The target is a putative transcriptional regulator from Nostoc.

Target sequence: MESEFQCAKQVIALRKASGLNQRDFAKLVGIKQPQLARIESGKQVAKIETLAKLARSAGYDVEIRFVAPKGKRSHKVEPLRISAKELV

Starting minibinder: DRLRILARIVPPGESGARVVSADLSLEELRAPIIASLREFVESYGLSEEDFERAAREIREKYFPQ

Co-folded model of the target and the binder:
Amino acid sequence: MESEFQCAKQVIALRKASGLNQRDFAKLVGIKQPQLARIESGKQVAKIETLAKLARSAGYDVEIRFVAPKGKRSHKVEPLRISAKELV
Amino acid sequence: DRLRILARIVPPGESGARVVSADLSLEELRAPIIASLREFVESYGLSEEDFERAAREIREKYFPQ
Repeated sequence: MESEFQCAKQVIALRKASGLNQRDFAKLVGIKQPQLARIESGKQVAKIETLAKLARSAGYDVEIRFVAPKGKRSHKVEPLRISAKELV
Repeated sequence: DRLRILARIVPPGESGARVVSADLSLEELRAPIIASLREFVESYGLSEEDFERAAREIREKYFPQ
């Protein structure tokens, strides 16, 4: 079974919205700048912990959803959301 | 052609989703993710083999060893 994760464009957009370069954004998020560079270039898949750090730094959530194999009848299952905000 | 796992960053405040705290430790986050996978597998009538393979992939690709 294979999974795909396509967050490079989202991460670039978050950093650009913050107005920070890669070095300062990585420091804000709490990851290494070379790791951020590999994620933004698509050379590395961000781990769940890294995605959560990135999203939290921008006030965003992480959504995890599953996609059924082609040809299966779909019965919508709500996605899981990781949020700093929702569990006060 | 296979069960796929997608993760993305989304704006805050969306409704209709199962929500867990970002303050949970990595170990605490694993359980609700796996529970969501089991619900999905059961809802689509997928096999236990599909569940076990996807659960292993989640652990290996998205969580540190």

All structures and binding changes here are computed predictions, not measurements.

Carrying R53N and Y62F, the binder is predicted to bind about as well as the template, meaning the best design so far, which is still the starting sequence. Position 53, in the second helix, has no steady target contact either way. Nearby F62 still rests against target I48, though the backbone hydrogen bond between them disappears. Neither change is kept.

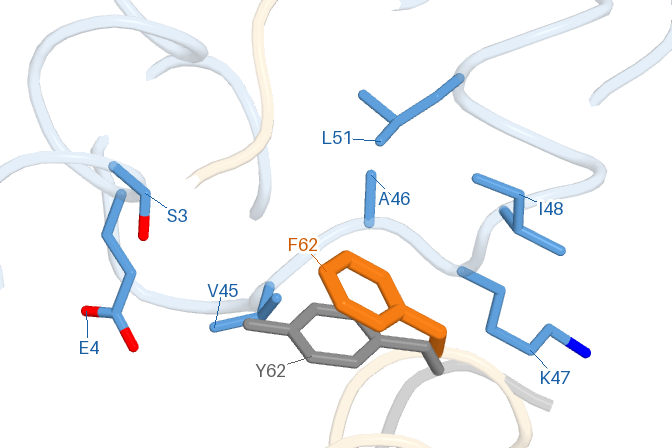
Y62F near target K47, I48 and L51, with the old side chain gray, the new one orange and target residues blue. Only one of the repeated predictions is pictured each time, with dashes for its possible hydrogen bonds; only those that persist from model to model count as bonds in the text.

The predicted consequence of L37V with Y62F is weakened binding. In the first helix, V37 still meets target F66, but binder F63 loses target I48. Since Y62F was tolerated in the previous pair, suspicion falls on the shorter valine.

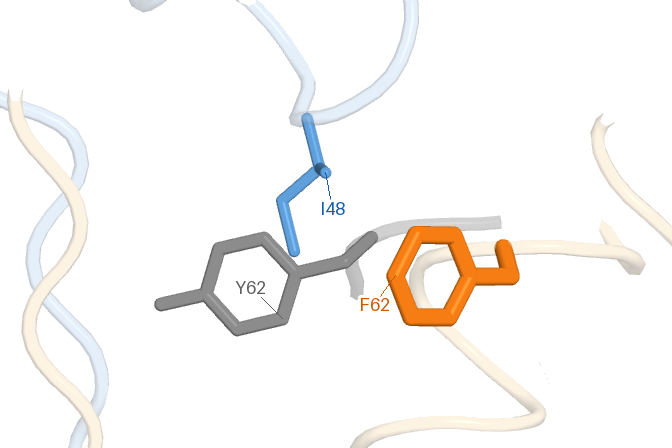
Y62F beside target I48, with the old binder laid onto the new pose.

Provided L6N and V20I are present, the binder's modelled grip stays about the same. Both strand positions retain their backbone hydrogen bonds, which may explain the tolerance. N6 gives up packing against target V67, while I20 covers target L80 and I82 as valine did. The template is unchanged.

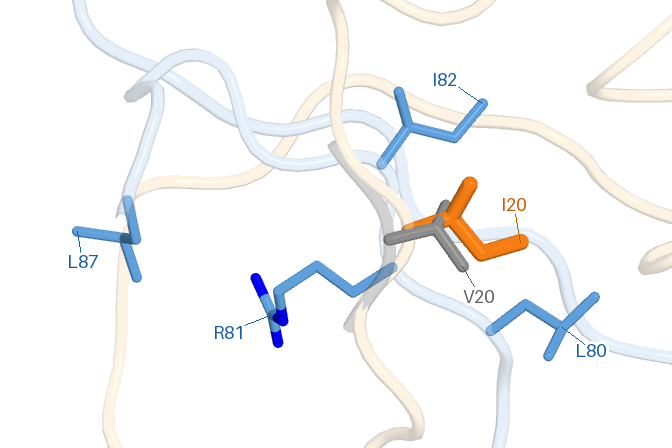
V20I among target L80, R81, I82 and L87.

With G16F and L29A, the predicted association deteriorates. The new loop phenylalanine only grazes the target, as glycine did, while helix position 29 loses most of its contact with target I82. That lost hydrophobic packing is a plausible cause.

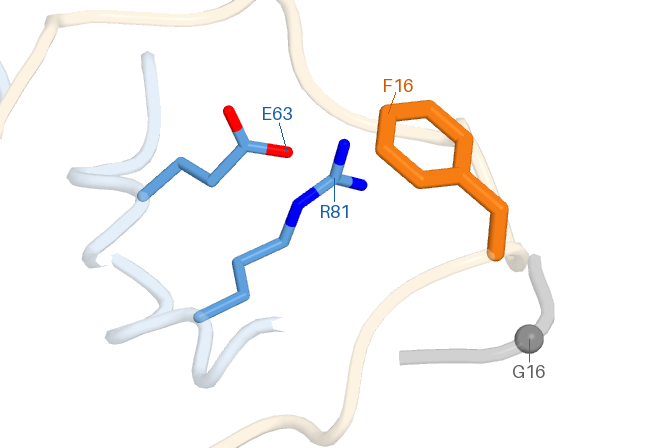
G16F near target E63 and R81, with the old binder superposed on the new pose.

It seems from the prediction that R8L and F40Y together favor binding. In the first strand, R8 formed a salt bridge with target E63 but sat near the positive target R65. Leucine removes that likely repulsion, lies against target Q6 and R65, and keeps the backbone bond to E63. In the first helix, Y40 trades contact with target V67 and A68 for a hydrogen bond to the backbone of target V77. Either change could be responsible, and both enter the template.

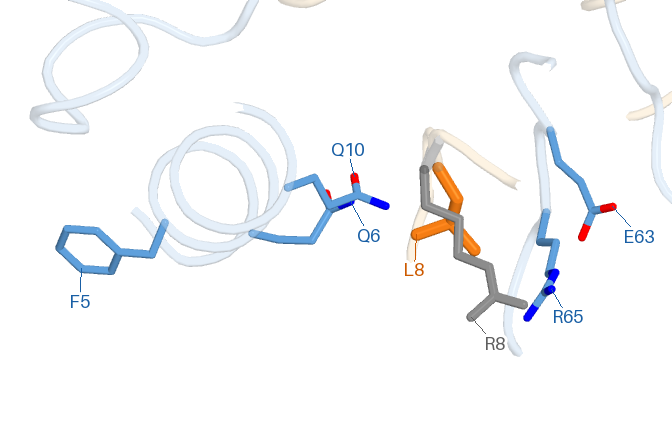
R8L with target Q6, E63 and R65.

Were the binder to take on A22S and E39D, the expected result would be weaker binding. The loop serine adds hydrogen bonding to target R56, and helix position 39 only skims target V77 with either acid. Binder Y40 loses its bond to that valine's backbone, but the contacts offer no clear explanation.

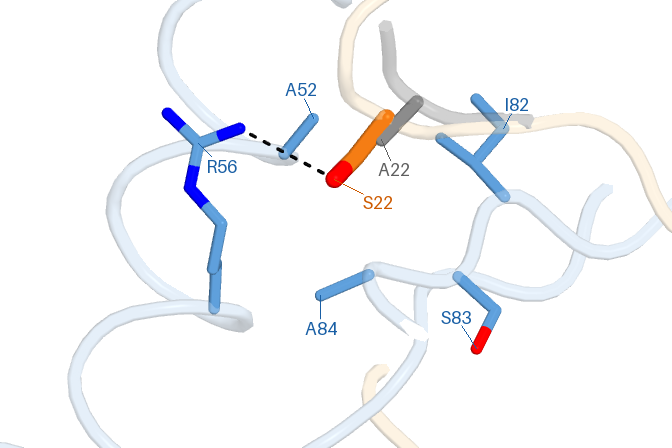
A22S near target R56 and S83.

Carrying I9F, the binder forms a weaker predicted interaction than the template does. This strand isoleucine sits against target L14, L51, A55 and Y60, and the ring also reaches V11, L54 and V62. However, binder L8 loses target R65 and binder P12 loses target Y60, suggesting that the extra bulk unsettles its neighbors in this template.

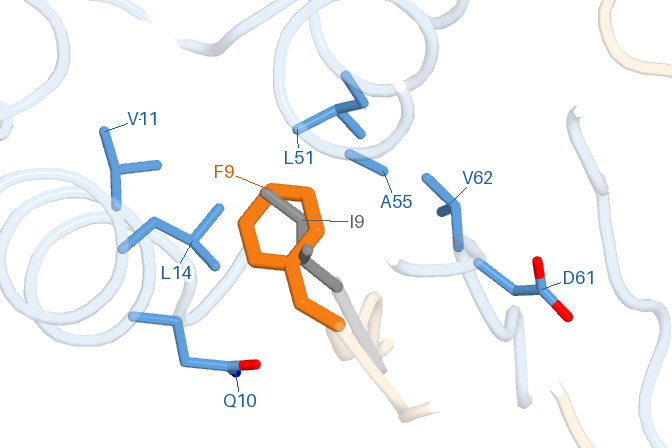
I9F among target V11, L14, L51, A55 and V62.

The computed consequence of K61F is weakened binding. From the second helix, lysine makes hydrogen bonds with target S3 and, through a backbone group, K47. Phenylalanine exchanges these for packing against target V45, apparently a poor trade.

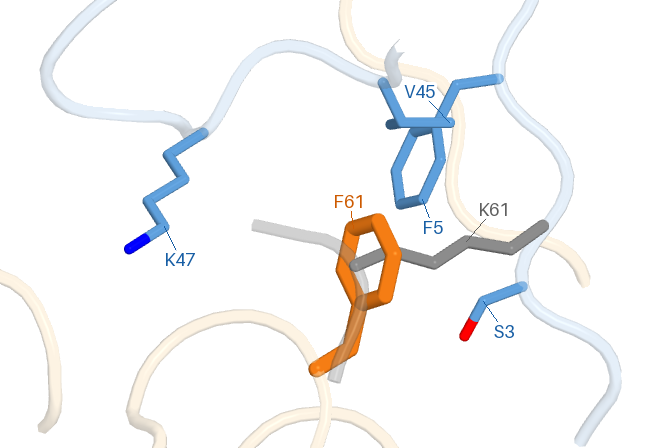
K61F near target S3, V45 and K47.

Provided A7P is present, the binder's hold is predicted to tighten. Alanine only brushed the target, whereas proline settles against target L51 and gains a backbone hydrogen bond to target Q10. Binder I5 and L6 also gain contacts. Proline often disrupts strands, but here its ring may fix a backbone shape that suits the site. This variant becomes the template.

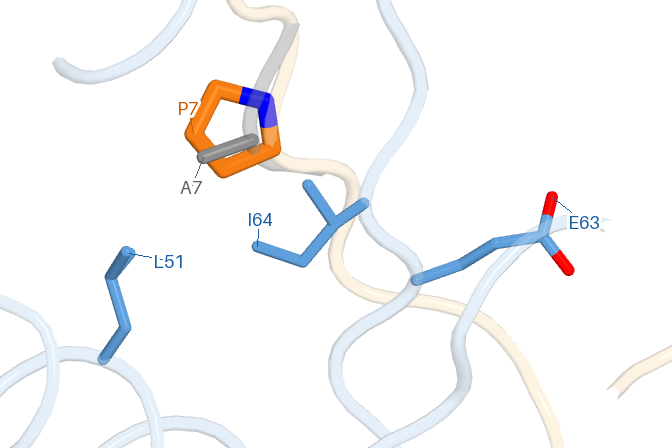
A7P beside target L51, E63 and I64.

With V19E, the modelled association worsens. Neither side chain at this second-strand position makes much contact, but neighboring V20 loses its packing with target I82 and its backbone bond to target S83. Glutamate favors strands less than valine does, so the pairing may fray.

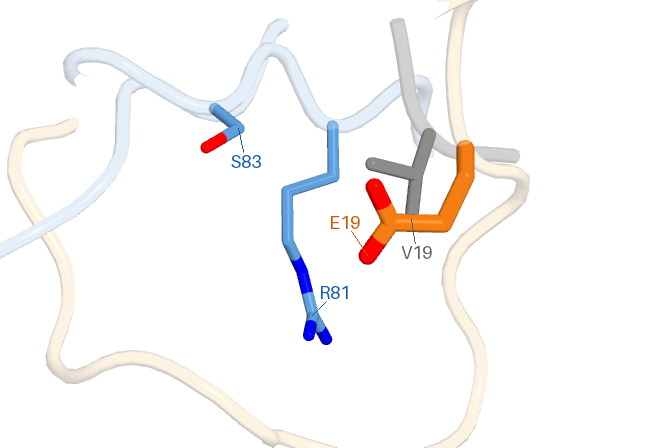
V19E near target R81 and S83.

Placed in the template, I9F and Y40F appear favorable to predicted binding. F9 extends beyond isoleucine's contacts to target V11, L51, L54 and V62, and this time binder L8 gains target R65. F40 leaves target R65 and V77 and returns to V67 and A68. Both changes are kept. Because I9F alone was unfavorable earlier, its effect may depend on P7 or F40, or the reversion at 40 may supply the gain.

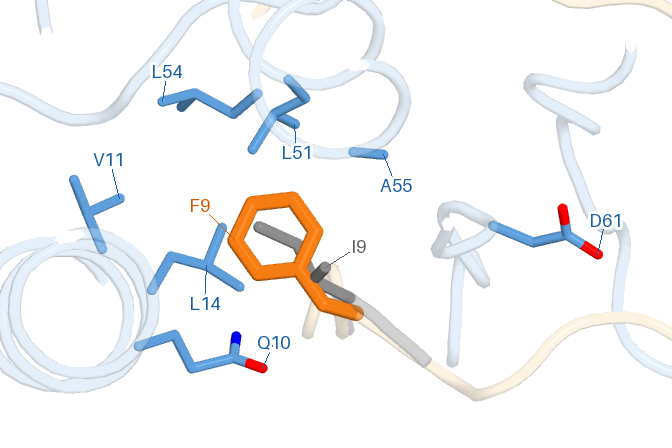
I9F among target V11, L14, L51, L54 and A55.

Were the binder to adopt I5V and S21P, predicted binding would fall. V5 retains isoleucine's contact with target F66, and position 21 stays at the fringe of the interface. Binder V20 again loses its backbone bond to target S83, so proline may distort the second strand.

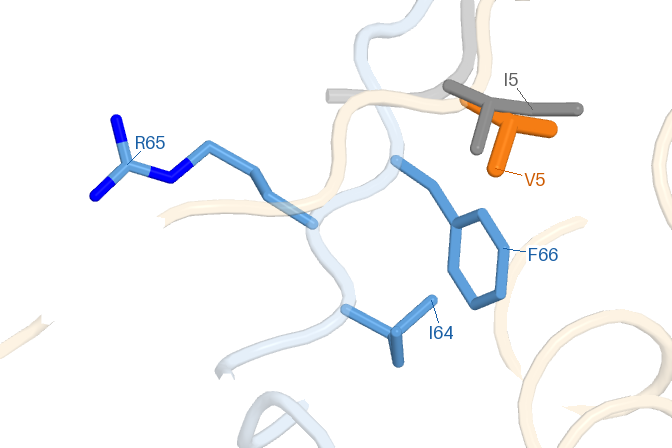
I5V beside target I64, R65 and F66.

Carrying D23N and P32F, the binder is predicted to hold the target less firmly. Neutral asparagine cannot keep the loop's salt bridge to target R56, while helix position 32 meets target L80 with either residue. The missing charge pair may matter, as may binder V20 slipping from target I82 and S83.

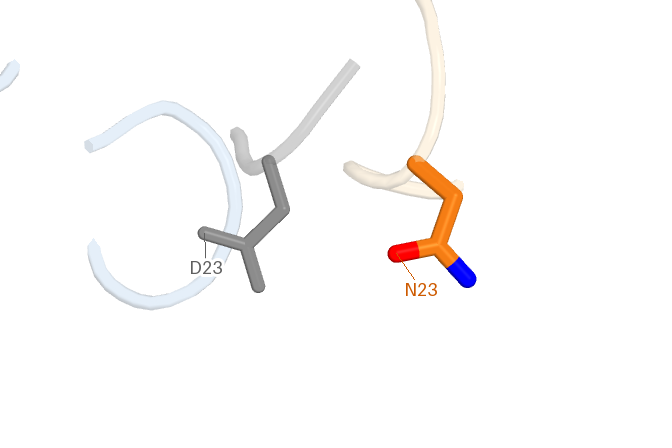
D23N, with the old binder laid onto the new pose and no target residue close enough to draw.

The expected consequence of D1S is essentially preserved binding. The terminal serine keeps aspartate's hydrogen bond to the backbone of target K70 but sheds packing against P69 and K70, which seems dispensable. The template stays as it is.

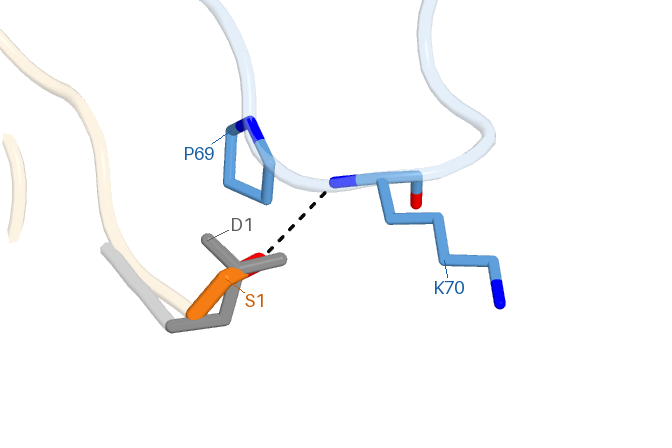
D1S near target P69 and K70.

Provided R2W and R4L are present, the modelled hold loosens sharply. Loop position 2 makes only glancing contact before and after. In the first strand, L4 keeps the backbone bond to target V67 but loses arginine's packing there and its salt bridge to target E2, making R4L the likelier cause.

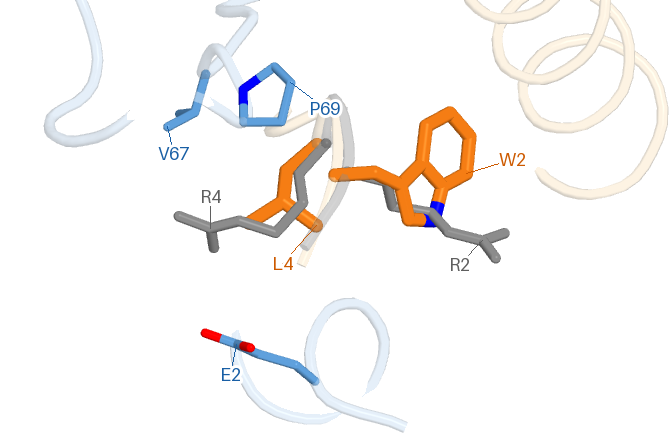
R4L and R2W with target E2, V67 and P69.

With E14D and F63R, the predicted association deteriorates greatly. E14 held target R81 through a salt bridge and a backbone hydrogen bond, while F63 leaned on target I48. Neither loop replacement makes steady contact. Aspartate may be too short and arginine too polar, though their effects cannot be separated.

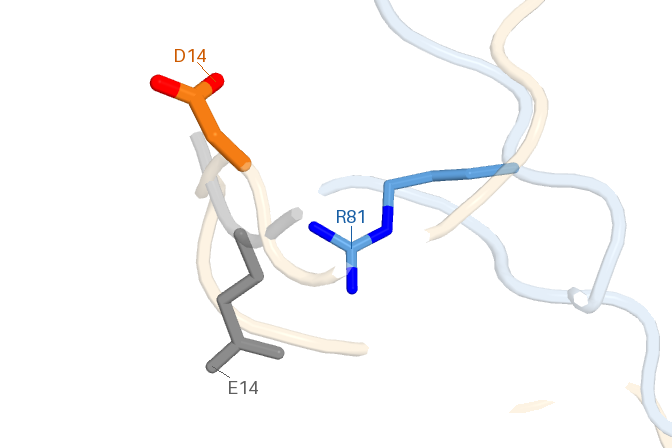
E14D near target R81.

It seems that R18K and L26Y are unfavorable to computed binding. K18 preserves strand pairing with target P79 and R81 but loses packing against L80. In the first helix, Y26 leaves target I48 for E49, A52, L87 and V88. Binder V20 and A22 both lose backbone bonds to target S83, perhaps because the ring displaces the target's tail.

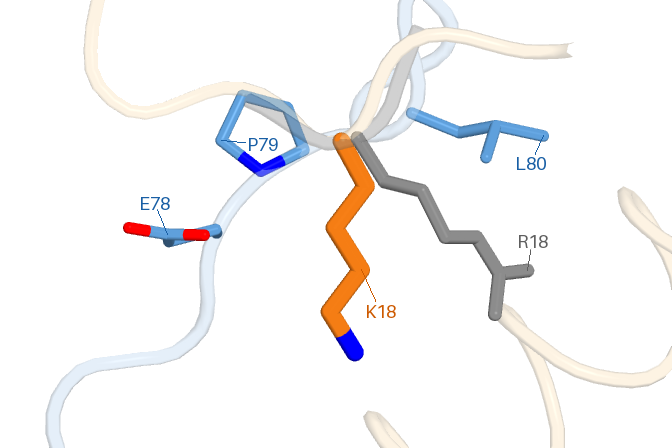
R18K beside target E78, P79 and L80.

Were the binder to take on R18K and V19D, the prediction would be weaker binding. Here K18 keeps arginine's contacts, and D19 forms a salt bridge with target R81, which valine hardly reached. Meanwhile binder E14 loses its own bridge to R81, and binder V10 its packing there, so the new pair may merely displace existing interactions.

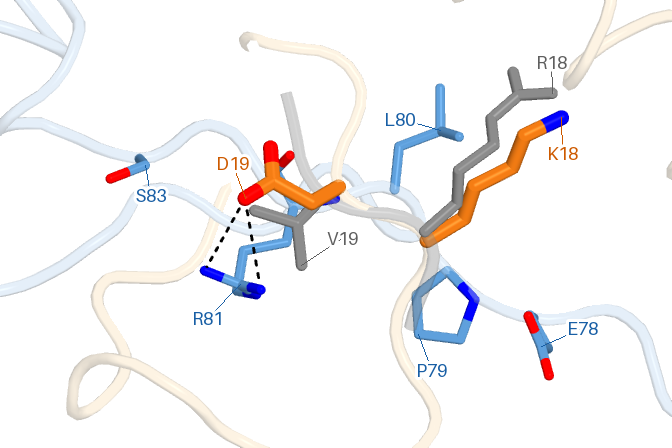
R18K and V19D with target P79, L80, R81 and S83.

The best design is the template formed by I9F and Y40F. It differs from the start by A7P, R8L and I9F, and its predicted binding is far better, with a confidently modelled interface.

Final sequence: DRLRILPLFVPPGESGARVVSADLSLEELRAPIIASLREFVESYGLSEEDFERAAREIREKYFPQ

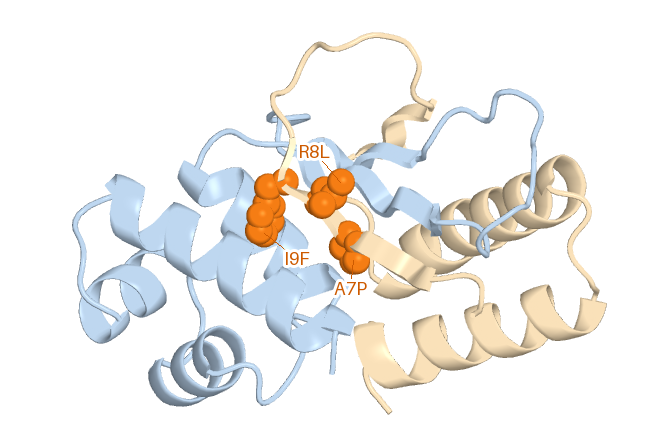
The final complex, with the target pale blue, the binder pale orange and side chains that differ from the start as orange spheres.

For this target, the predictions favor a binder that pairs one strand with target D61 to V67 and another with target P79 to S83. On the first, they favor proline at 7 against target L51. In that setting they also favor leucine at 8 beside target R65 and phenylalanine at 9 in the hydrophobic pocket around target L14, A55 and Y60, although neither is shown to help alone. Nonpolar side chains suit binder positions 20 and 29 against target I82, 37 and 40 against target F66, and 26 and 63 against target I48.

Around this core, the favored design keeps R4 for target E2, E14 for target R81, D23 for target R56 and K61 for target S3 and E4, though much of that evidence comes from paired changes. The predictions argue against removing these charges, shrinking the helix leucines, or putting an acid at 19 or proline at 21. Added contacts offer no guarantee, especially when they come at the expense of strand pairing or an existing salt bridge.